# Nanobody design against a Sphingomonas cytoskeletal protein

The target is a polymer-forming cytoskeletal protein from Sphingomonas, possibly a single domain of it.

Target sequence: MQVVRGNVEGPITLEADTVLRGNVMGDVTVRPGCRLELRGNVMGDVVLEGNATARIKGNLMGDVVQAR

Starting nanobody, numbered sequentially like the target: QVQLQESGGGLVAAGGSLRLSCAASGNIFRSLSFGWYRQAPGKERELVASIFTDGAAAYADSVKGRFTISRDNAKNTVYLAMASLKPEDTAVYYCAAVLFDGDIEVGGGLPRKYYWGQGTQVTVSS

A model of the two together, with the target as the first chain:
């Protein structure tokens, strides 16, 4: 379990289960087998790869998009 | 069902200030998150500021420290205060809103419903 705080100035790829409490100024990609708990702000899309999942509790301006 | 109308654009000298307004119709204003987008000629539309249902705000790097987004739930209006304007800020500015359904677990795609305004022109002269 990782916790991301503060500002992320562009897209980020999550390679572990993550609680996101900060701001991401781009897309958030979630690798297969990982789970995102979004509590902060995302200005882009949440992109789920494979069997990745997300719990959206925070603020998302974009879509949740299923990738491969 | 929701209509957005921007106002407050115009011509301003570099270093100047403008305040844009986005008036929203309907009775679901408090359930909407809002973004200000801009599109310059020949460029893609970009999100420059967002404000969410709880009043939290986020900004693109290109406008941090110069732009402030706010919302007035009593007036169903979102504002973008723009200061220290640069010629590079010249664009049509659009207000957009997204209805968010609250806490949700997803394992696939979730297309969002967006509402858009018509846009207001901001021109910053050097």
């Amino acid at each position: 379990m990782q916790v991301v705080r503060g500002n992320v100035e562009g897209p980020i790829t999550l390679e572990a289960d993550t609680v996101l409490r900060g701001n991401v100024m781009g897309d958030v990609t979630v690798r297969p087998g990982c789970r995102l708990e979004l509590r902060g702000n995302v200005m882009g899309d949440v992109v789920l790869e494979g069997n990745a999942t997300a719990r959206i509790k925070g603020n998302l301006m974009g879509d949740v998009v299923q990738a491969r | 069902q929701v209509q957005l109308q921007e106002s407050g654009g115009g011509l301003v000298a570099a270093g100047g200030s403008l305040r844009l307004s986005c008036a929203a119709s309907g009775n679901i204003f408090r359930s909407l998150s809002f973004g200000w987008y801009r599109q310059a000629p020949g460029k893609e539309r970009e999100l420059v500021a967002s404000i969410f249902t709880d009043g939290a705000a986020a900004y693109a790097d290109s406008v941090k420290g110069r732009f402030t987004i706010s919302r007035d739930n009593a007036k169903n209006t979102v504002y973008l205060a723009m200061a220290s304007l640069k010629p590079e800020d010249t664009a049509v500015y659009y207000c957009a809103a997204v209805l968010f359904d609250g806490d949700i677990e997803v394992g696939g795609g979730l297309p969002r419903k967006y509402y858009w305004g018509q846009g207001t022109q901001v021109t910053v002269s050097s």

All structures and outcomes here come from computer prediction and have not been tested by experiment.

## CDR2 and CDR3 along the target's strands

What happens when the binder's serine 50 goes to asparagine and aspartate 103 to proline? In the starting design, our first reference, Ser50 of CDR2 rests on the target's Met61, while Asp103 of CDR3 forms a salt bridge with the target's Arg55 and lies against Lys57. The pair is predicted to impair binding. No reliable pose emerges, but proline cannot keep the salt bridge, which may be part of the cost.

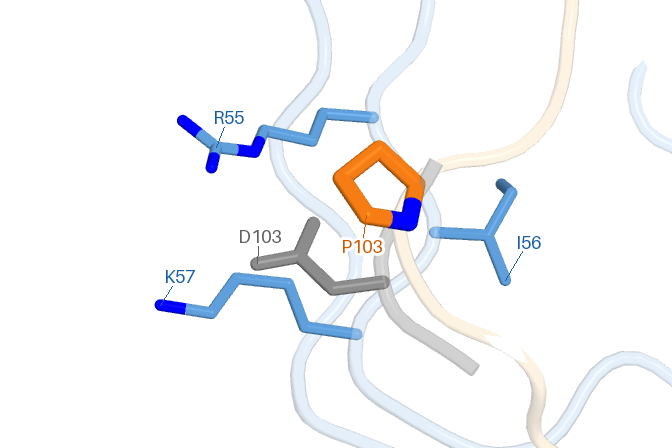
Aspartate 103 to proline near the target's Arg55 and Lys57, with the old side chain gray, the new one orange and target residues blue. These views use one predicted model apiece and draw its polar contacts as dashes; the discussion ignores those that don't recur across predictions.

How does phenylalanine 52 to tyrosine fare alongside aspartate 103 to serine? The binder's Phe52, in CDR2, packs against the target's Asn41 and Asn59, and Asp103 pairs with the target's Arg55. Predicted affinity is far lower. The placement is uncertain, so the added hydroxyl and the missing charge both remain suspects.

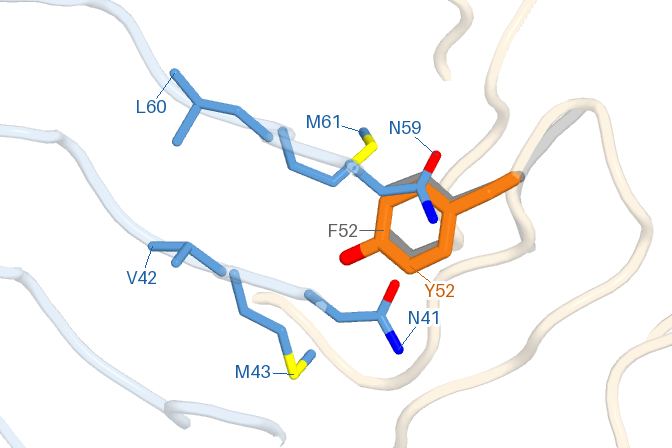
Phenylalanine 52 to tyrosine, overlaid on the earlier pose, near the target's Asn41, Asn59 and Met61.

What about glycine 108 to glutamine with glycine 109 to threonine? Both CDR3 glycines only graze the target, around Val64 and Gln66. The calculation disfavors this trial and gives no dependable pose. Glycine permits unusual backbone angles, so replacing two in a row might strain the loop.

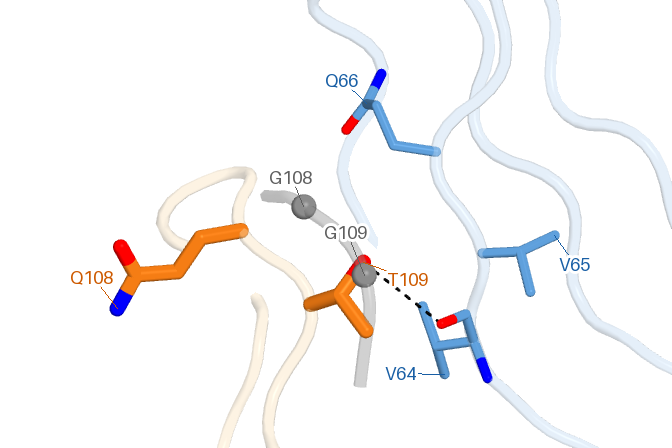
Glycine 108 to glutamine and glycine 109 to threonine beside the target's Val64, Val65 and Gln66.

What follows from serine 50 to methionine and tyrosine 114 to asparagine? The binder's Ser50 touches the target's Met61, and Tyr114 of CDR3 hydrogen-bonds to that methionine's backbone while packing on Asp63. The result is a predicted loss. The pose is unresolved, but methionine may crowd position 50, and asparagine lacks tyrosine's reach.

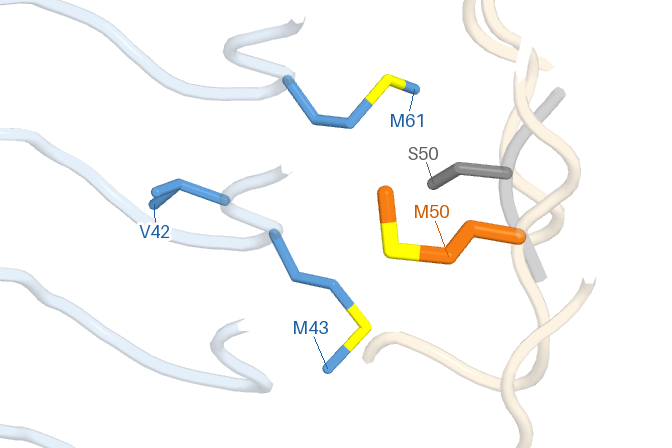
Serine 50 to methionine near the target's Met43 and Met61.

What does serine 50 to aspartate do together with glycine 109 to tyrosine? The binder's serine sits on the target's Met61, and the glycine skims the target's Val64 to Gln66. The combination is predicted to be very damaging. With no trustworthy pose, one can only infer that a charge beside methionine, or a ring in place of glycine, fits badly.

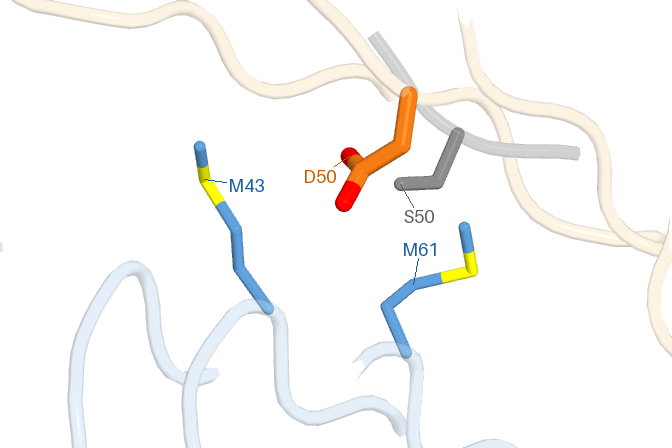
Serine 50 to aspartate beside the target's Met43 and Met61.

And if serine 50 to aspartate comes with glycine 109 to methionine and leucine 110 to methionine? Besides the contacts just described, the binder's Leu110 packs on the target's Val64 and shares a backbone hydrogen bond with it. This is a large predicted loss, again without a settled pose. Asp50 is common to this trial and the last, which implicates it without isolating it.

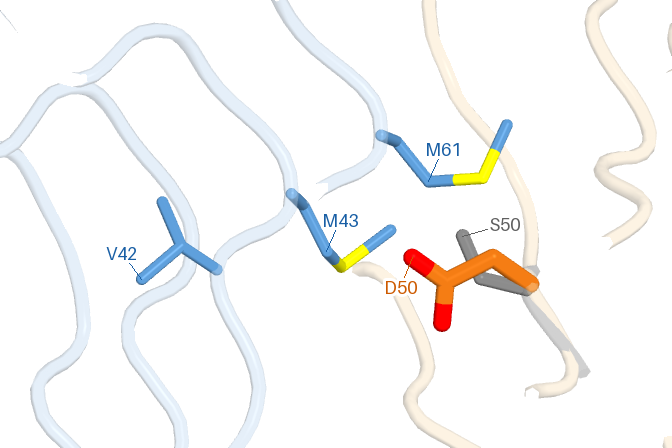
Serine 50 to aspartate, superimposed on the earlier pose, near the target's Met43 and Met61.

What comes of alanine 58 to leucine with glycine 109 to threonine? The binder's Ala58, in CDR2, lies on the target's Met25 and Met43, and Gly109 is in faint contact near the target's Gln66. These mutations are predicted to improve binding greatly, and both enter the reference. Leu58 keeps the methionine contacts and reaches the target's Asn23, probably covering this greasy patch more fully. Thr109 hydrogen-bonds to the backbone of the target's Gln66. Credit cannot be divided, but the earlier loss involving Thr109 now seems more likely to reflect its partner, Gln108.

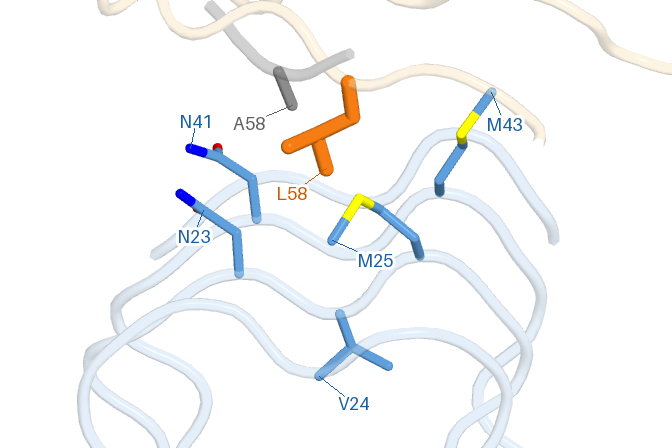
Alanine 58 to leucine among the target's Asn23, Met25 and Met43.

## The target's 53–59 stretch and the methionine patch

How does this reference respond to aspartate 103 to proline and threonine 109 to valine? The binder's Asp103 pairs with the target's Arg55, and Thr109 bonds to the target's Gln66 backbone. Predicted affinity is lower. Pro103 still touches the target's Lys57 but makes no salt bridge, Val109 retains only glancing contact, and the binder's Val106 stops packing on the target's Ala54. Valine resembles threonine without the hydroxyl, so lost polar bonds are a plausible cause.

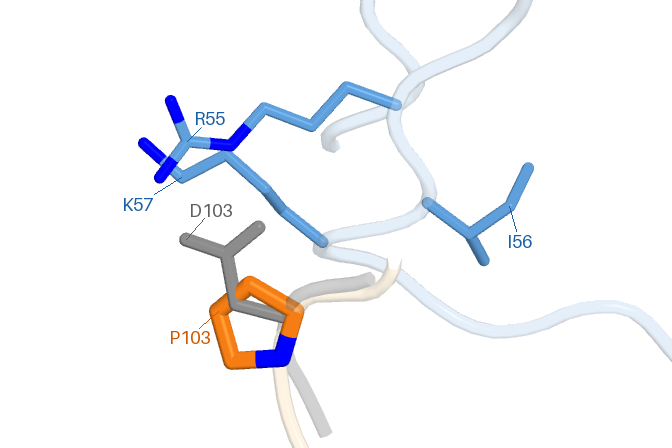
Aspartate 103 to proline next to the target's Arg55, Ile56 and Lys57.

What is the effect of phenylalanine 100 to asparagine plus isoleucine 104 to proline? In CDR3, Phe100 covers the target's Lys57, Gly58 and Asn59, while Ile104 packs on the target's Ile56 and bonds to it backbone to backbone. The calculation strongly disfavors the pair. Asn100 hydrogen-bonds to the target's Asn59, but Pro104 loses Ile56, and the binder's Asp103 loses its salt bridge. Proline has no backbone NH and suits strands poorly, so it probably disrupts the pairing.

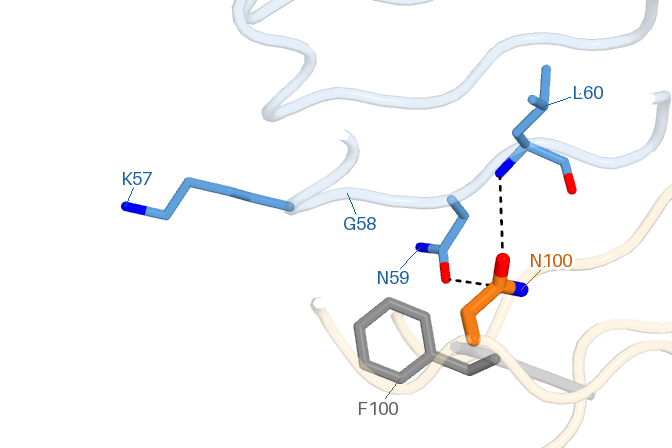
Phenylalanine 100 to asparagine by the target's Lys57, Gly58 and Asn59.

What if leucine 58 goes to tyrosine and tyrosine 59 to asparagine? The binder's Leu58 packs on the target's Asn23, Met25 and Met43, and its CDR2 neighbor Tyr59 just brushes those methionines. Binding is predicted to be severely impaired. No convincing pose is found, though a rigid ring may be too bulky where leucine fits.

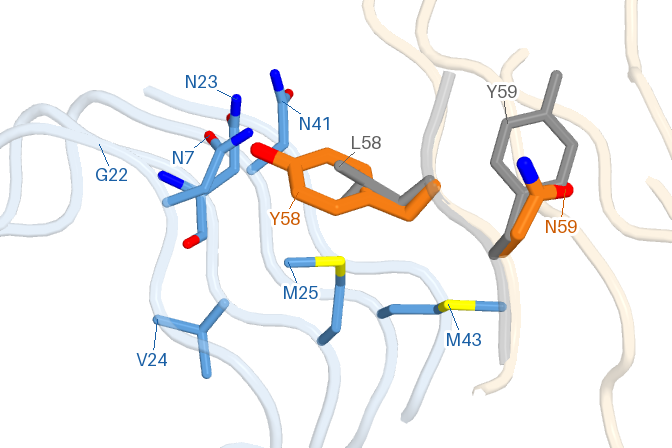
Leucine 58 to tyrosine and tyrosine 59 to asparagine, placed on the earlier pose, near the target's Asn23, Met25 and Met43.

How do serine 50 to tyrosine and glutamate 105 to serine turn out? The binder's Ser50 contacts the target's Met61, and Glu105 of CDR3 makes a salt bridge with the target's Arg35 while resting on Arg55. A large loss is predicted, with the pose undetermined. Serine cannot form that bridge, and every replacement of Ser50 so far has accompanied a loss, suggesting little spare room there.

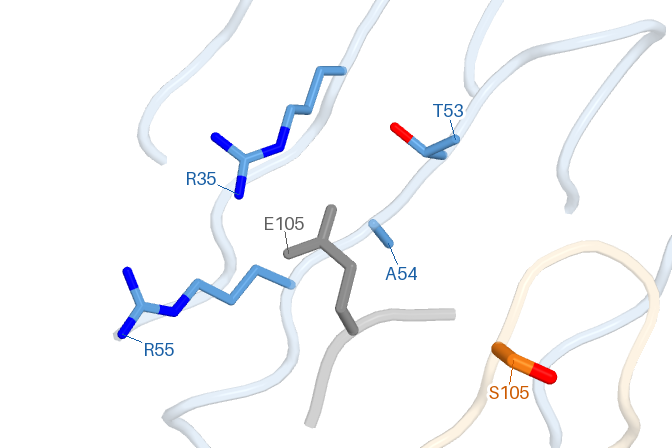
Glutamate 105 to serine, laid over the earlier pose, near the target's Arg35 and Arg55.

What do phenylalanine 52 to tyrosine and aspartate 103 to serine do in the current reference? The binder's Phe52 now packs on the target's Asn41, Val42, Asn59 and Met61, and Asp103 still pairs with the target's Arg55. Predicted affinity is again far lower, with no credible pose. Leu58 and Thr109 evidently do not offset this pair.

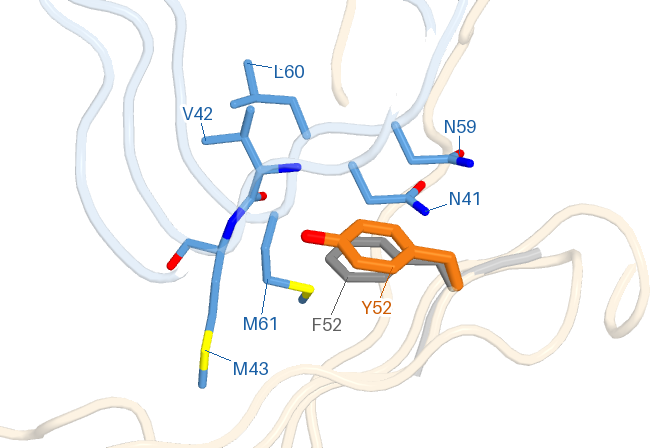
Phenylalanine 52 to tyrosine, set on the earlier pose, among the target's Asn41, Val42, Asn59 and Met61.

What results from aspartate 54 to glutamate with phenylalanine 100 to leucine? The binder's Asp54, in CDR2, hydrogen-bonds to the target's Asn41, and Phe100 spans the target's Lys57 to Asn59. The mutations are predicted to be damaging. Glu54 bonds to the target's Asn59 instead, the binder's Thr53 loses its own bond to that residue, and Leu100 hardly reaches the surface. The longer acid may upset the polar network, while leucine probably covers less than a flat ring.

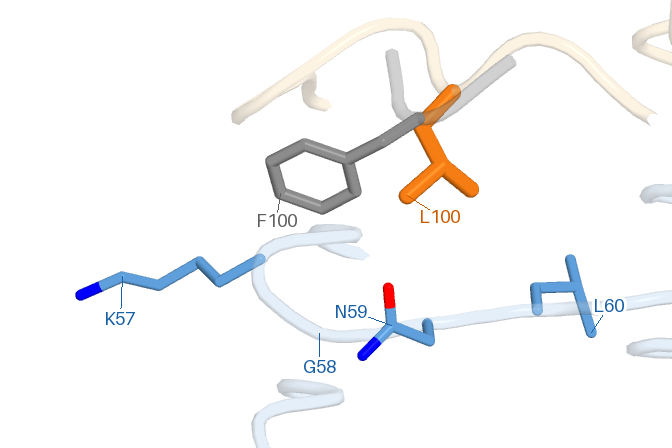
Phenylalanine 100 to leucine near the target's Lys57, Asn59 and Leu60.

## CDR3 and its neighbors

What about tyrosine 59 to asparagine with glycine 108 to serine? The binder's Tyr59 lightly touches the target's Met25 and Met43, as Gly108 does the target's Leu48, Val64 and Gln66. The pair is predicted to be tolerated, with essentially no change, and is not kept. Both new residues remain peripheral. Elsewhere the binder packs more against the target's Met43 and Met61, but its Tyr114 loses the bond to the Met61 backbone. Tolerance of Asn59 in the binder points to Tyr58 as the likelier problem when the two came together.

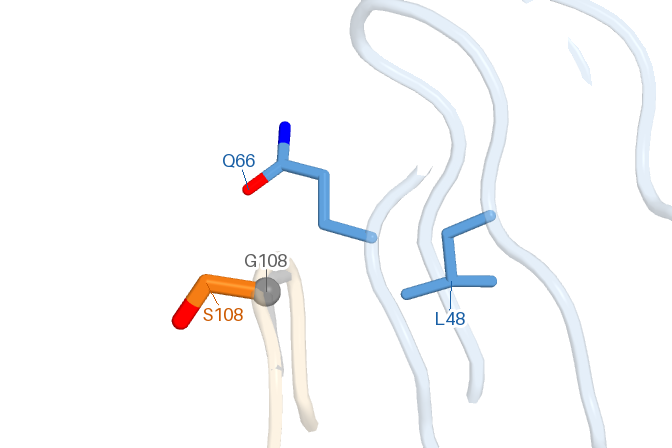
Glycine 108 to serine near the target's Leu48 and Gln66.

Where do phenylalanine 100 to leucine and valine 106 to glutamate lead? The binder's Phe100 lies over the target's Lys57 to Asn59, while Val106 bonds backbone to backbone with the target's Ala54 and packs on Ala54 and Val64. They are heavily disfavored by the calculation. Leu100 shifts onto the target's Ile56, Glu106 is left nearly detached, and the binder's Ile104 backbone bond and Glu105 salt bridge vanish. A charge at a hydrophobic site plausibly pushes the loop out of place.

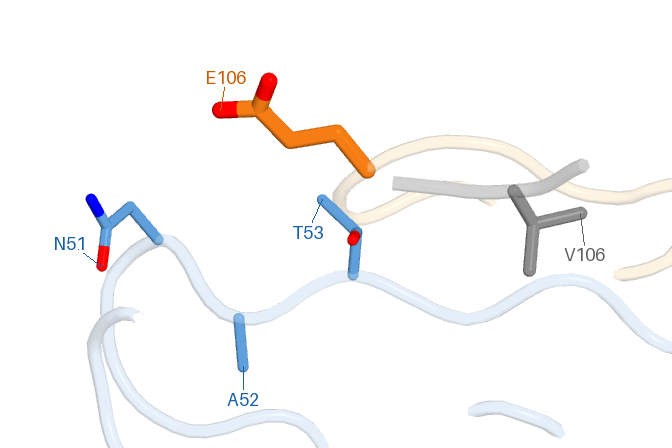
Valine 106 to glutamate, with the old binder laid onto the new pose, near the target's Asn51, Ala52 and Thr53.

How do serine 33 to asparagine and phenylalanine 100 to tyrosine compare with the reference? The binder's Ser33, in CDR1, hydrogen-bonds to the target's Asn59, which Phe100 also covers along with Lys57 and Gly58. This trial is a predicted gain and becomes the reference. Asn33 keeps the bond and adds packing on the target's Asn59, while Tyr100 stays on that residue and hydrogen-bonds to the target's Lys57 backbone. Keeping the ring while adding a polar group seems to suit this surface, though either mutation could be responsible.

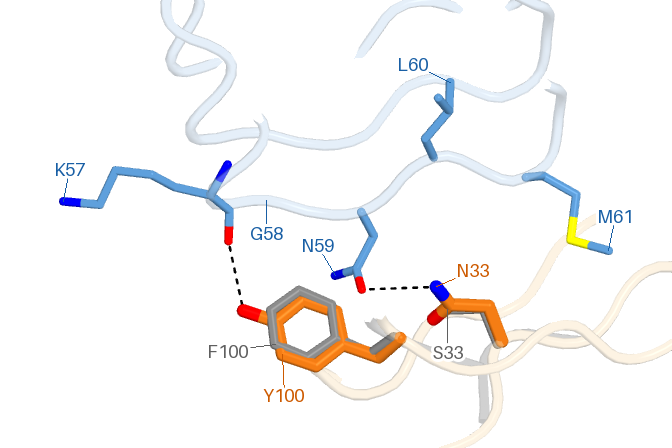
Serine 33 to asparagine and phenylalanine 100 to tyrosine around the target's Lys57, Gly58 and Asn59.

What happens with aspartate 103 to glutamate, glutamate 105 to aspartate and leucine 110 to glutamine? The binder's acids pair with the target's Arg55 and Arg35 respectively, and Leu110 packs on and bonds to the target's Val64. Predicted affinity falls. Yet all these contacts persist, and Asp105 even adds a salt bridge to the target's Arg55, so the contacts do not explain the loss.

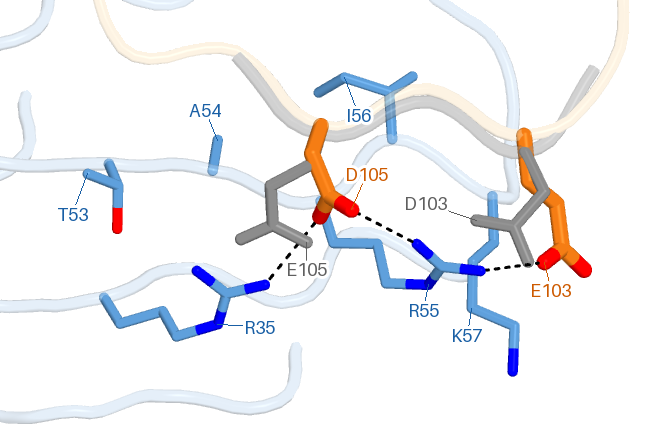
Aspartate 103 to glutamate and glutamate 105 to aspartate facing the target's Arg35, Arg55 and Lys57.

What is the outcome of alanine 56 to valine, glycine 107 to threonine and arginine 112 to glutamine? The binder's Ala56, in CDR2, grazes the target's Asn41. In CDR3, Gly107 skims the target's Thr53 and nearby residues, and Arg112 hydrogen-bonds to the backbone of the target's Leu60 and Gly62. The set is predicted to be advantageous, and all three join the reference. Val56 stays marginal, Thr107 packs on the target's Thr53, and Gln112 keeps arginine's bonds while its backbone bonds to the target's Asp63. The binder's Tyr37 and Ser50 gain packing on the target's methionines, although Val106 and Tyr114 give up some contact. A snugger overall fit may be the reason.

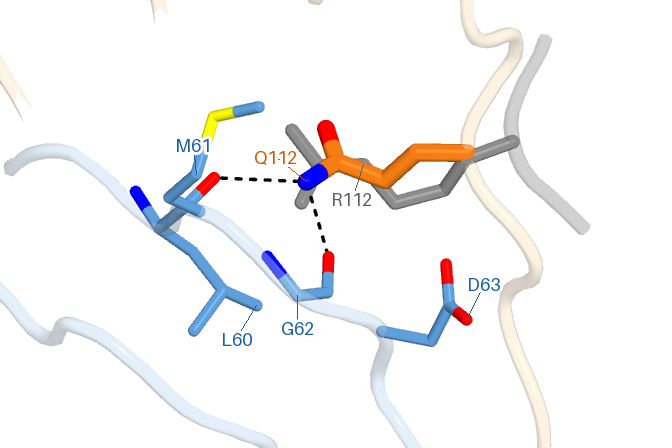
Arginine 112 to glutamine beside the target's Leu60, Gly62 and Asp63.

What does glutamate 105 to leucine do when paired with proline 111 to arginine? The binder's Glu105 bridges to the target's Arg35 and rests on Arg55, while Pro111 of CDR3 scarcely meets the target's Asp63 and Val64. Predicted affinity is about the same, so the reference stands. Leu105 keeps the packing but drops the salt bridge, and Arg111 forms a new one with the target's Asp63. The two effects may cancel, or both may be small.

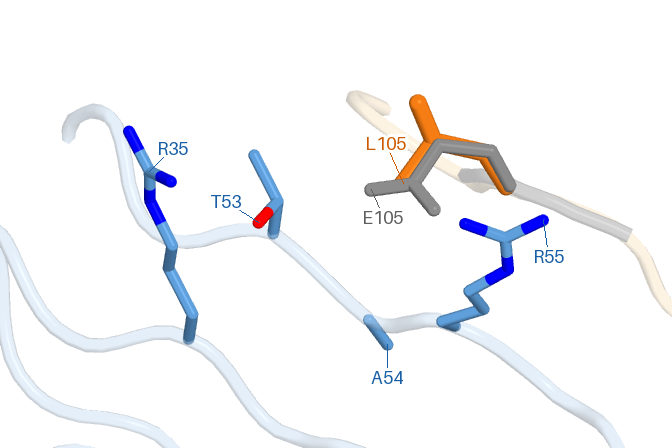
Glutamate 105 to leucine near the target's Arg35 and Arg55.

## What the target wants from a binder

The best design carries serine 33 to asparagine, alanine 56 to valine, alanine 58 to leucine, phenylalanine 100 to tyrosine, glycine 107 to threonine, glycine 109 to threonine and arginine 112 to glutamine. Its predicted binding is far better than the start's, and its interface is modelled with confidence.

Final sequence: QVQLQESGGGLVAAGGSLRLSCAASGNIFRSLNFGWYRQAPGKERELVASIFTDGVALYADSVKGRFTISRDNAKNTVYLAMASLKPEDTAVYYCAAVLYDGDIEVTGTLPQKYYWGQGTQVTVSS

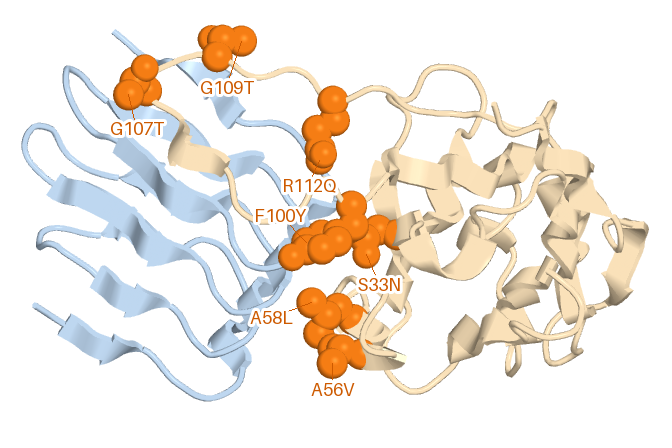
The final complex, with the target pale blue, the binder pale orange and side chains that differ from the start as orange spheres.

The predictions favor a CDR3 that pairs with the target's strands. The binder's Ile104, Val106 and Leu110 bond to the backbones of the target's Ile56, Ala54 and Val64, and hydrophobic side chains suit these positions. Asp103 facing the target's Arg55 is worth keeping, whereas the salt bridge from Glu105 appears exchangeable for one from position 111.

Over the target's Met25, Met43 and Met61, the predictions favor the binder's Leu58, framework Tyr37 and Leu47, Phe52 and a small Ser50. Around the target's Asn41 and Asn59, they favor the binder's Asn33, Thr53 and Asp54, with an aromatic ring at 100. The binder's Tyr100, Thr109, Gln112 and Tyr114 supply hydrogen bonds to the target's backbone.

The calculations argue against proline at binder positions 103 or 104, a charge at 106, larger or charged residues at 50, and tyrosine at 52 or 58. Since every trial combines mutations, each of these preferences is an inference.